User: The target is the iron-sulfur cluster assembly protein CyaY from Myxococcota: MERGRFAKLSSKALEHIDDWLGDLEHEDLDVDLAGDVLTLSFSDGGRFIINAHSAAGQIWMAANKDAWHFDYDEATDRWVASKNGDELMATVARTVGARLGQTITP
The starting binder is a nanobody, numbered sequentially: QVQLVESGGGLVQVGGSLRLSCVVSGSVFGLFIMGWYRQAPGKRREMVADIPIDGSAYYAGSVKGRFTISRDNAKKTSYLQMNNVKPEDTGVYYCRLIDGRLYWGQGTQVTVSS

Predicted structure:
């Protein structure tokens, strides 16, 4: 993927997650997007990282002891991890929801 | 307050080996992604290798099969093992950390000579 196209697609995805989780206004979750790094901070001291990895052309996520490398799938307009087929938005919803003890939908 | 200190740079002959180390000091949350980047004179800084907390390392195509990144979480240290070095590997090597913020080391010079 061209650098400019990756930057546009990944920035859109990170901004969307920032807006979505920020709009929850959940007292136990703080969301901060700085450059290519989106940080989710939980009141228990835990953090999740979602970042745009331009060299790989991927969105990377680190949560708990796991990591995901999401590739953009042109056919579905989704970011999908090749290792297990996890989709970015669903993965964020599942991991954040589990951490907060509630169901969260994209 | 978070600091990254590289060591192990120097002069190495073509085809030789060198091991770089990066020690992280200060308060960290999880050392989520550790990496090595390099900059040759007159060139942009480029990714060499990145390794997330689960060990699923990613390499630049130019170093794949020759370099190995590893991490020791207990020592808050990452390593770059450089094997079969080439003249194009010459440059300043920077340690990088993503731990809520992005941090860089000061860099260590690697010079490959024939």
């Amino acid at each position: 993927m061209e650098r400019g196209r990756f930057a546009k697609l990944s920035s859109k995805a990170l901004e969307h997650i920032d807006d979505w989780l920020g709009d929850l206004e959940h007292e136990d979750l703080d969301v901060d997007l700085a450059g290519d790094v989106l940080t989710l901070s939980f009141s228990d001291g835990g953090r999740f990282i979602i970042n745009a990895h331009s060299a790989a052309g991927q969105i990377w996520m680190a949560a708990n002891k796991d990591a995901w490398h999401f590739d953009y799938d042109e056919a579905t307009d989704r970011w999908v991890a090749s290792k297990n087929g996890d989709e970015l938005m669903a993965t964020v919803a599942r991991t954040v929801g589990a951490r907060l003890g509630q169901t969260i939908t994209p | 307050q978070v600091q990254l200190v590289e060591s192990g740079g120097g002069l190495v002959q073509v085809g030789g080996s060198l091991r770089l180390s990066c020690v992280v000091s200060g308060s960290v949350f999880g050392l989520f992604i550790m990496g090595w980047y390099r900059q040759a004179p007159g060139k942009r800084r480029e990714m060499v290798a990145d390794i997330p907390i689960d060990g699923s390392a990613y390499y630049a195509g130019s170093v794949k099969g020759r370099f190995t990144i590893s991490r020791d979480n207990a020592k808050k240290t990452s390593y770059l093992q450089m094997n079969n070095v080439k003249p194009e590997d010459t440059g300043v090597y920077y340690c990088r950390l993503i731990d809520g913020r992005l941090y860089w080391g000061q860099g260590t010079q690697v010079t490959v000579s024939s």
Where does it sit?

Model: On the target's strands, around R47, I49, H53, W60 and H69, and their neighbouring loops. All structures and binding effects here, however plausible, are computed rather than measured. Each mutant is compared with the baseline, the best design so far.

User: Binder S56 hydrogen-bonds to target H69, Y58 rests on target A56 and W60, and D99 grazes target R47. How does S56N/Y58V/D99S alter recognition?

Model: Predicted recognition worsens greatly, and no reliable pose emerges. Losing the aromatic ring may matter, but no mutation is isolated.

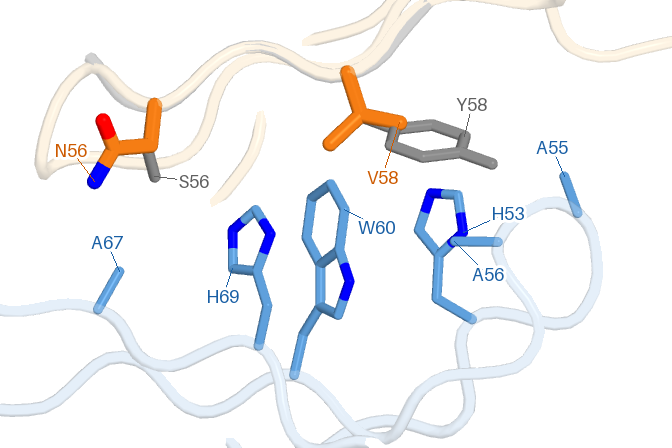
Y58V/S56N overlaid on the baseline pose near target W60 and H69, with old side chains gray, new ones orange and target residues blue. These views use one predicted model apiece and draw its polar contacts as dashes; only those that persist from model to model count as bonds in the text.

User: Binder F32 lies against target R47, I49 and A62, and P52 against target W60 and A67; R96 has no steady contact. Better or worse after F32M/P52D/R96L?

Model: Much worse, by prediction, with placement uncertain. Aspartate might suit proline's nonpolar surroundings poorly.

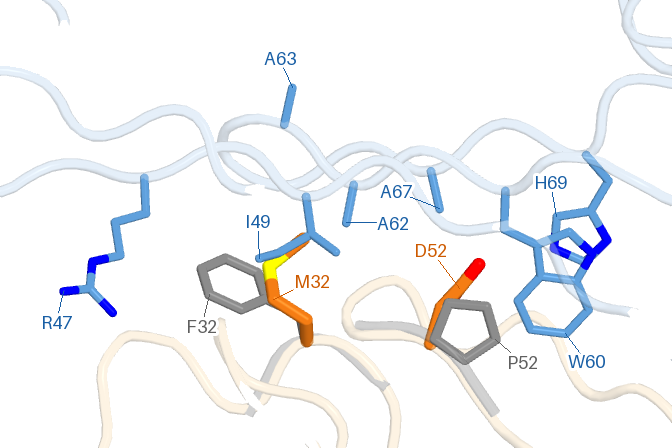
F32M/P52D overlaid on the baseline pose near target R47 and W60.

User: Binder F29, I53 and I98 touch target R47, K65 and V37 respectively. Should F29I/I53T/I98V keep, gain or lose binding?

Model: It is expected to lose heavily, and has no dependable pose. All three side chains shrink, perhaps thinning the packing.

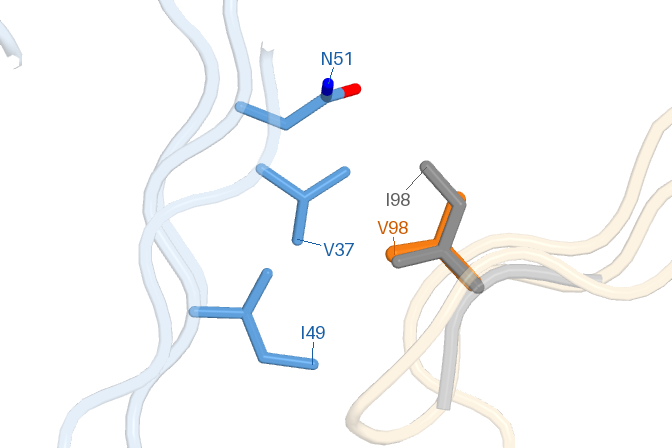
I98V near target V37, I49 and N51.

User: Would Y58H alone, changing the ring against target A56 and W60, outcompete the baseline?

Model: No, it is predicted to lose badly. Its position is unresolved; histidine may be too small and polar for this patch.

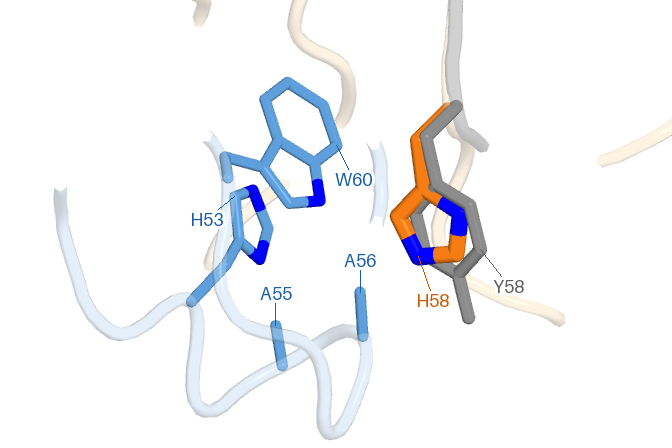
Y58H near target A56 and W60.

User: Binder G100's backbone hydrogen-bonds to target T39. What does G100Y do to recognition?

Model: Modelled recognition worsens, with no trustworthy pose. A bulky ring may obstruct the backbone's close approach.

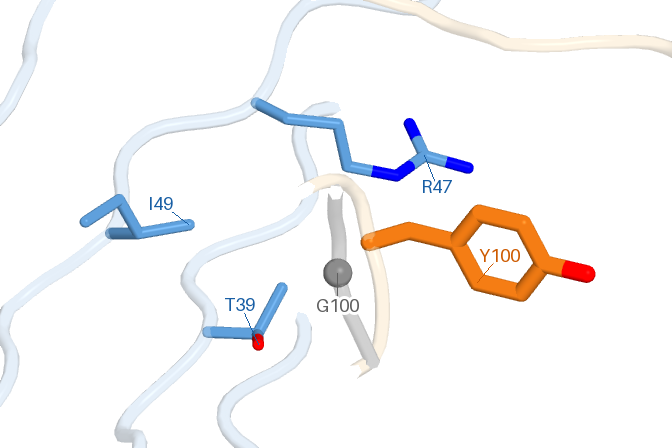
G100Y near target T39, R47 and I49.

User: Binder P52 and Y58 flank target W60, while I53 meets target K65. Better or worse with P52G/I53K/Y58K?

Model: Far worse, the prediction suggests, and the arrangement is unclear. Lost packing or a lysine beside target K65 could contribute.

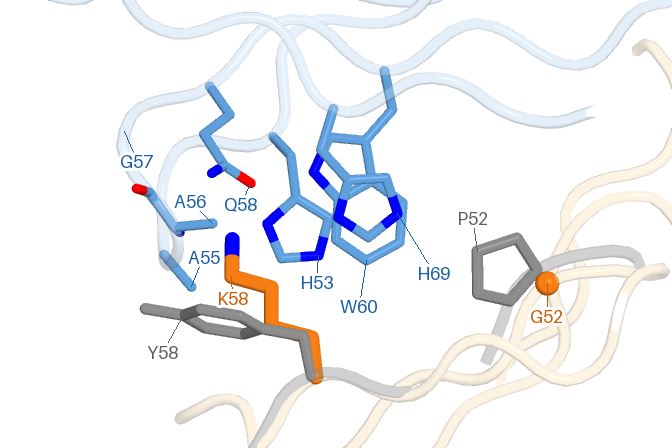
Y58K/P52G overlaid on the baseline pose near target W60.

User: Does F32E, replacing the ring on target R47, I49 and A62, keep, gain or lose binding?

Model: It is predicted to keep it, and the baseline stays. E32 still touches target I49 and A62, and both it and binder D99 form salt bridges with target R47. Charge pairing may offset the lost ring. Binder I98 also reaches target I49, while D54 nears the like-charged target D66.

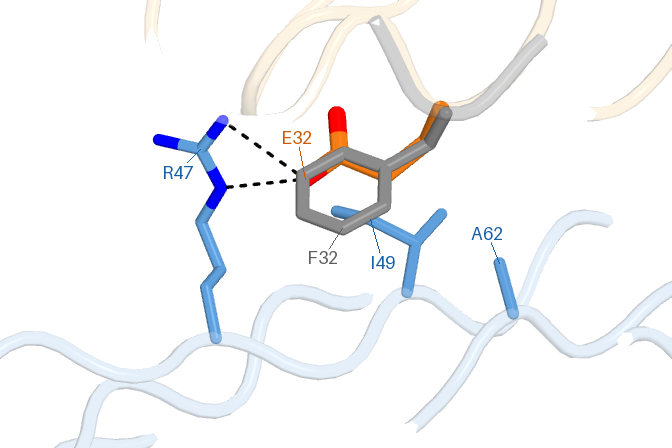
F32E near target R47, I49 and A62.

User: Binder D54 leans on target A67. Would D54E outcompete the baseline?

Model: No, it should fall far behind in predicted binding, and it finds no convincing pose. The charge is unchanged, so length may matter.

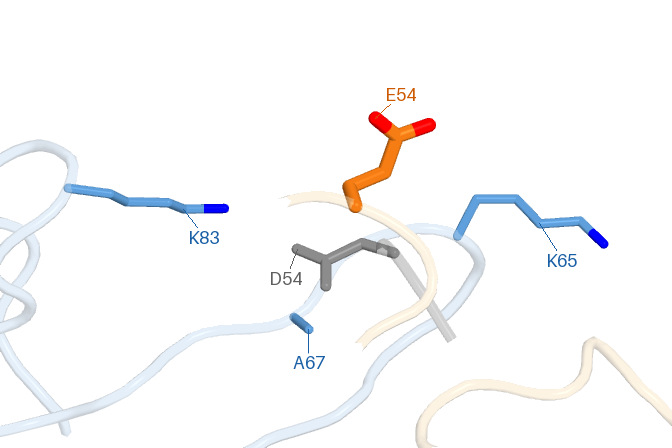
D54E near target K65, A67 and K83.

User: Binder P52 touches target W60 and A67, Y58 target A56 and W60, and D99 just brushes target R47. How does P52S/Y58F/D99E affect recognition?

Model: Predicted recognition improves, making this the baseline. S52 hydrogen-bonds to target H69, while binder S56 loses that bond. F58 adds target A55 to the ring's contacts, and E99 skims target I49. The new bond or the more nonpolar ring could help, but credit cannot be divided.

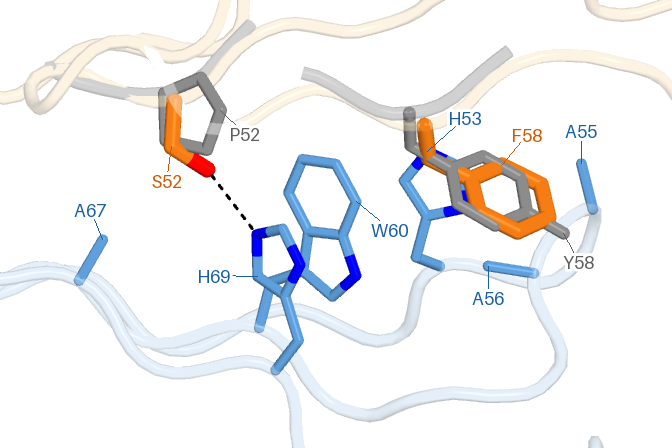
Y58F/P52S near target A55, W60 and H69.

User: Binder I51 hardly reaches target W60. Better or worse after I51M?

Model: Better, as computed, so it joins the baseline. M51 remains marginal, but binder E99 gains a salt bridge and a backbone hydrogen bond with target R47. The effect seems indirect, perhaps through loop positioning.

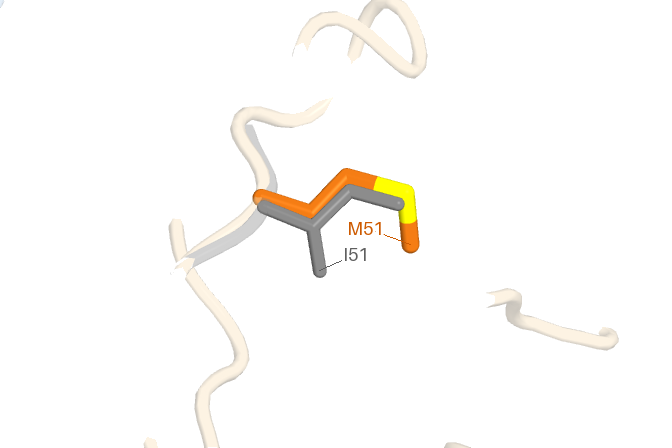
I51M, with no target residue close enough to draw.

User: Binder S52 hydrogen-bonds to target H69. Is S52A likely to keep, gain or lose binding?

Model: A large loss is predicted. A52 rests on target W60 without the hydrogen bond, and binder F32 leaves target A62. The hydroxyl appears valuable in this baseline.

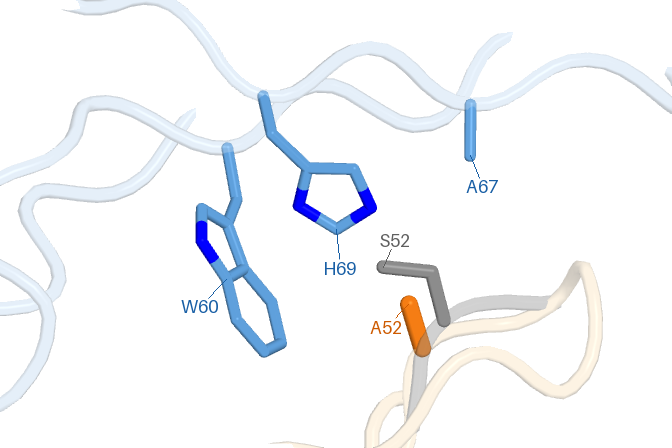
S52A near target W60, A67 and H69.

User: Binder S52, I53 and D54 meet target H69, K65 and A67 respectively. Would S52I/I53E/D54T beat the baseline?

Model: No, it is expected to trail badly, without a settled pose. The missing serine hydroxyl is one possible cause among several.

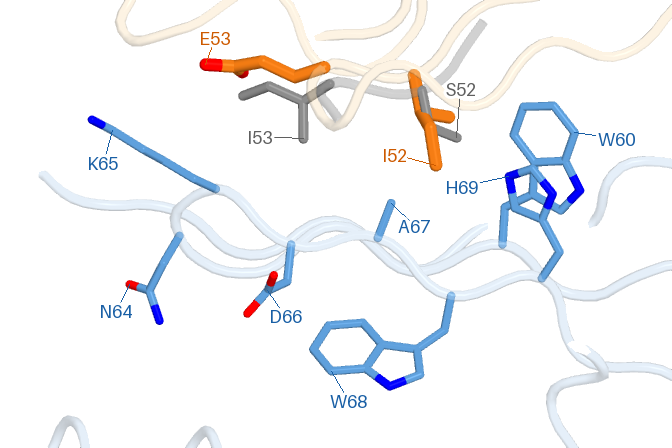
I53E/S52I overlaid on the baseline pose near target K65 and H69.

User: Binder F29 lies along target R47. How does F29R change recognition?

Model: It worsens in the model. R29 still contacts target R47 and hydrogen-bonds to target G45's backbone, while binder L102 reaches target V37. Repulsion between the arginines may outweigh these gains.

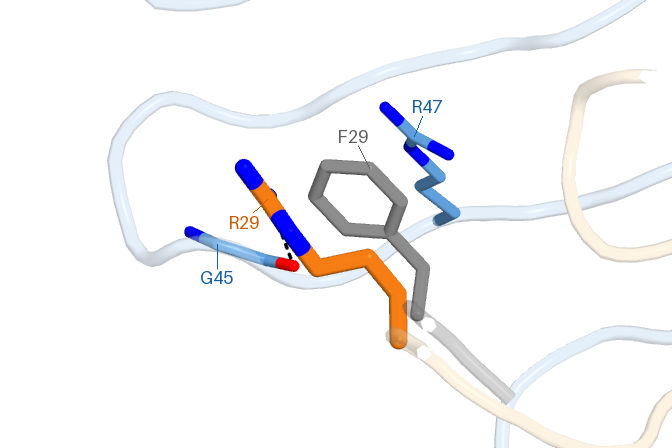
F29R near target G45 and R47.

User: Better or worse if D54S shortens the side chain against target A67?

Model: Predicted binding is much worse, with no credible placement. Both glutamate and serine fare poorly, suggesting that aspartate's shape and charge matter together; the contact alone doesn't explain it.

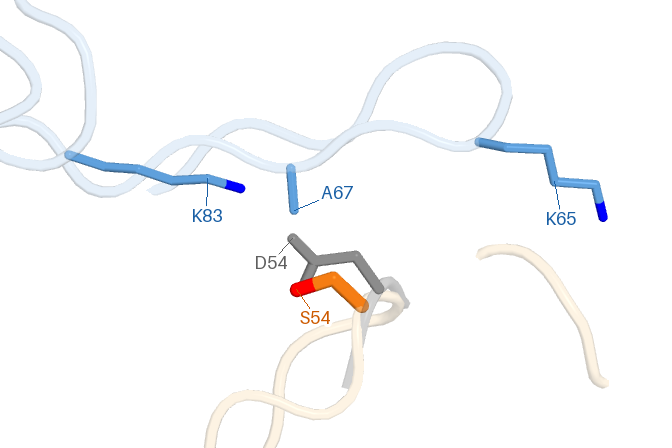
D54S near target K65, A67 and K83.

User: Binder G100 now lightly touches target V37, T39, R47 and I49. Does G100L keep, gain or lose binding?

Model: It is expected to lose a great deal. L100 presses on target R47, which loses its contact with binder F32 and both bonds to E99. As with tyrosine, bulk seems to crowd the site.

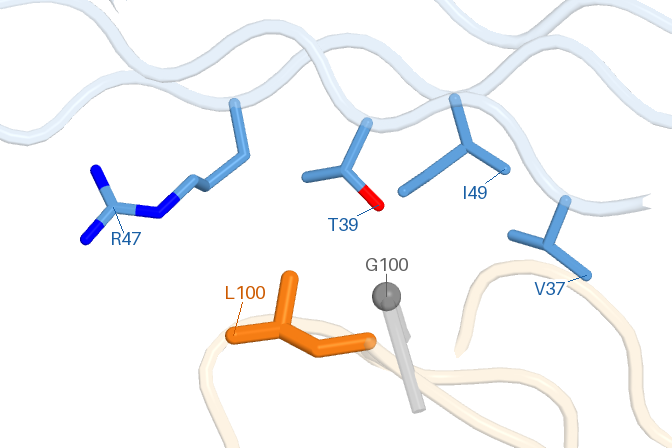
G100L near target T39 and R47.

User: Binder D50 hydrogen-bonds to target H53 and sits against it and W60. Would D50L outcompete the baseline?

Model: No, it is predicted to lose by far, and its pose is uncertain. Leucine's side chain cannot make that bond, a likely cause.

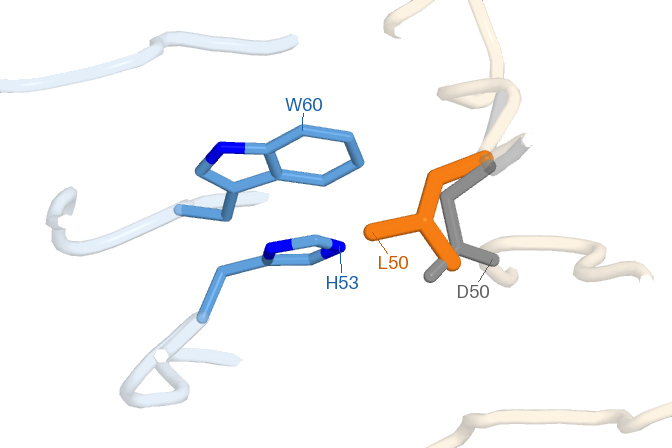
D50L overlaid on the baseline pose near target H53 and W60.

User: Binder I53 rests on target K65. How does I53Y alter recognition?

Model: Computed recognition worsens sharply. Y53 still touches target K65, so the contacts leave this unexplained.

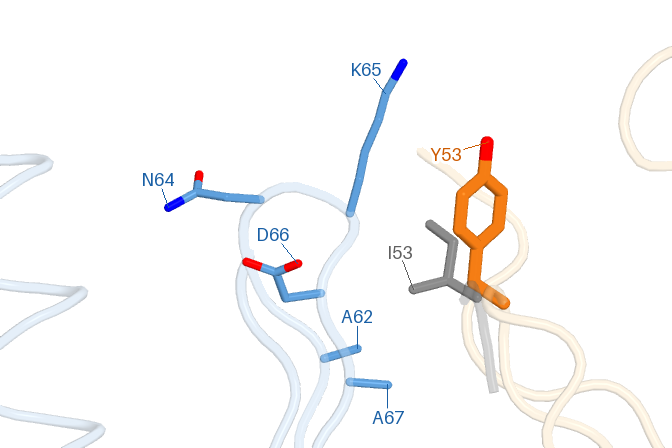
I53Y near target K65 and D66.

User: Binder F29 contacts target R47, S52 bonds to target H69, and I98 grazes target V37, I49 and N51. Better or worse after F29L/S52T/I98R?

Model: Far worse, according to the prediction. L29 stays on target R47; T52 keeps the bond and adds target W60 and A67; R98 skims target V37 and I49. Binder I33 gains target I49, while binder M47 leaves target A55. Arginine may suit its nonpolar neighbours poorly, though no single cause is established.

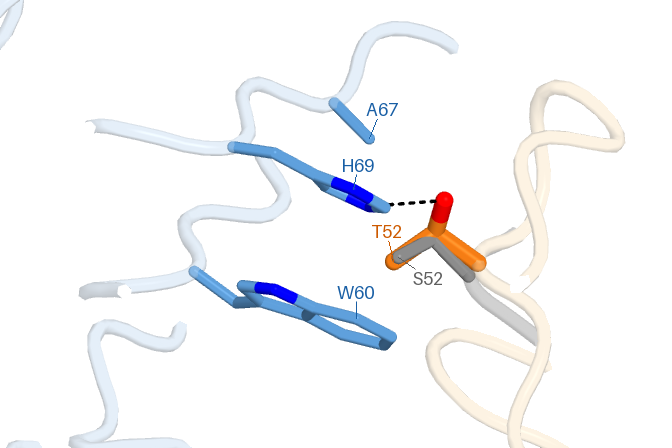
S52T near target W60, A67 and H69.

User: Which design is best overall?

Model: The one carrying I51M/P52S/Y58F/D99E, predicted to bind far better than the start, with a confidently modelled interface: QVQLVESGGGLVQVGGSLRLSCVVSGSVFGLFIMGWYRQAPGKRREMVADMSIDGSAFYAGSVKGRFTISRDNAKKTSYLQMNNVKPEDTGVYYCRLIEGRLYWGQGTQVTVSS

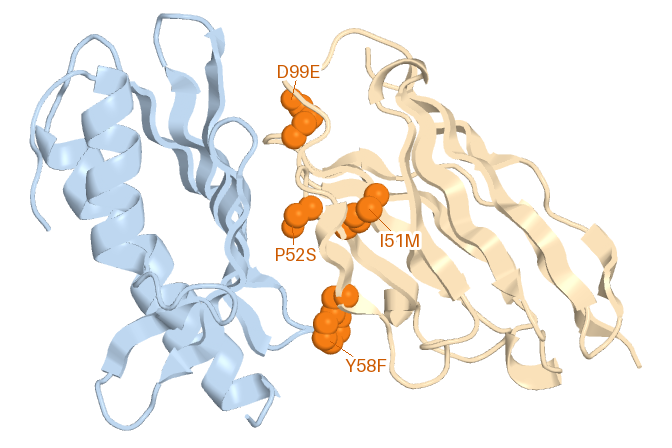
The final complex, target pale blue and binder pale orange, with changed side chains as orange spheres.

User: What does this target want from a binder?

Model: The predictions favor nonpolar packing around target W60, from binder I33 and F58, with the ring also covering target A55 and A56. Short polar side chains serve the target's histidines: binder D50 bonds to target H53, and binder S52 to target H69, as does S56 again in the final model.

Target R47 favors aromatic packing and negative charge, supplied by binder F29, F32 and E99; glutamate at binder position 32 does about as well in the starting design. Binder M51 seems to help indirectly, and I53 and D54 are best retained against target K65 and A67.

The predictions argue against bulk at binder position 100, arginine at 29, histidine at 58, tyrosine at 53, and removing the hydrogen-bonding groups at 50 and 52.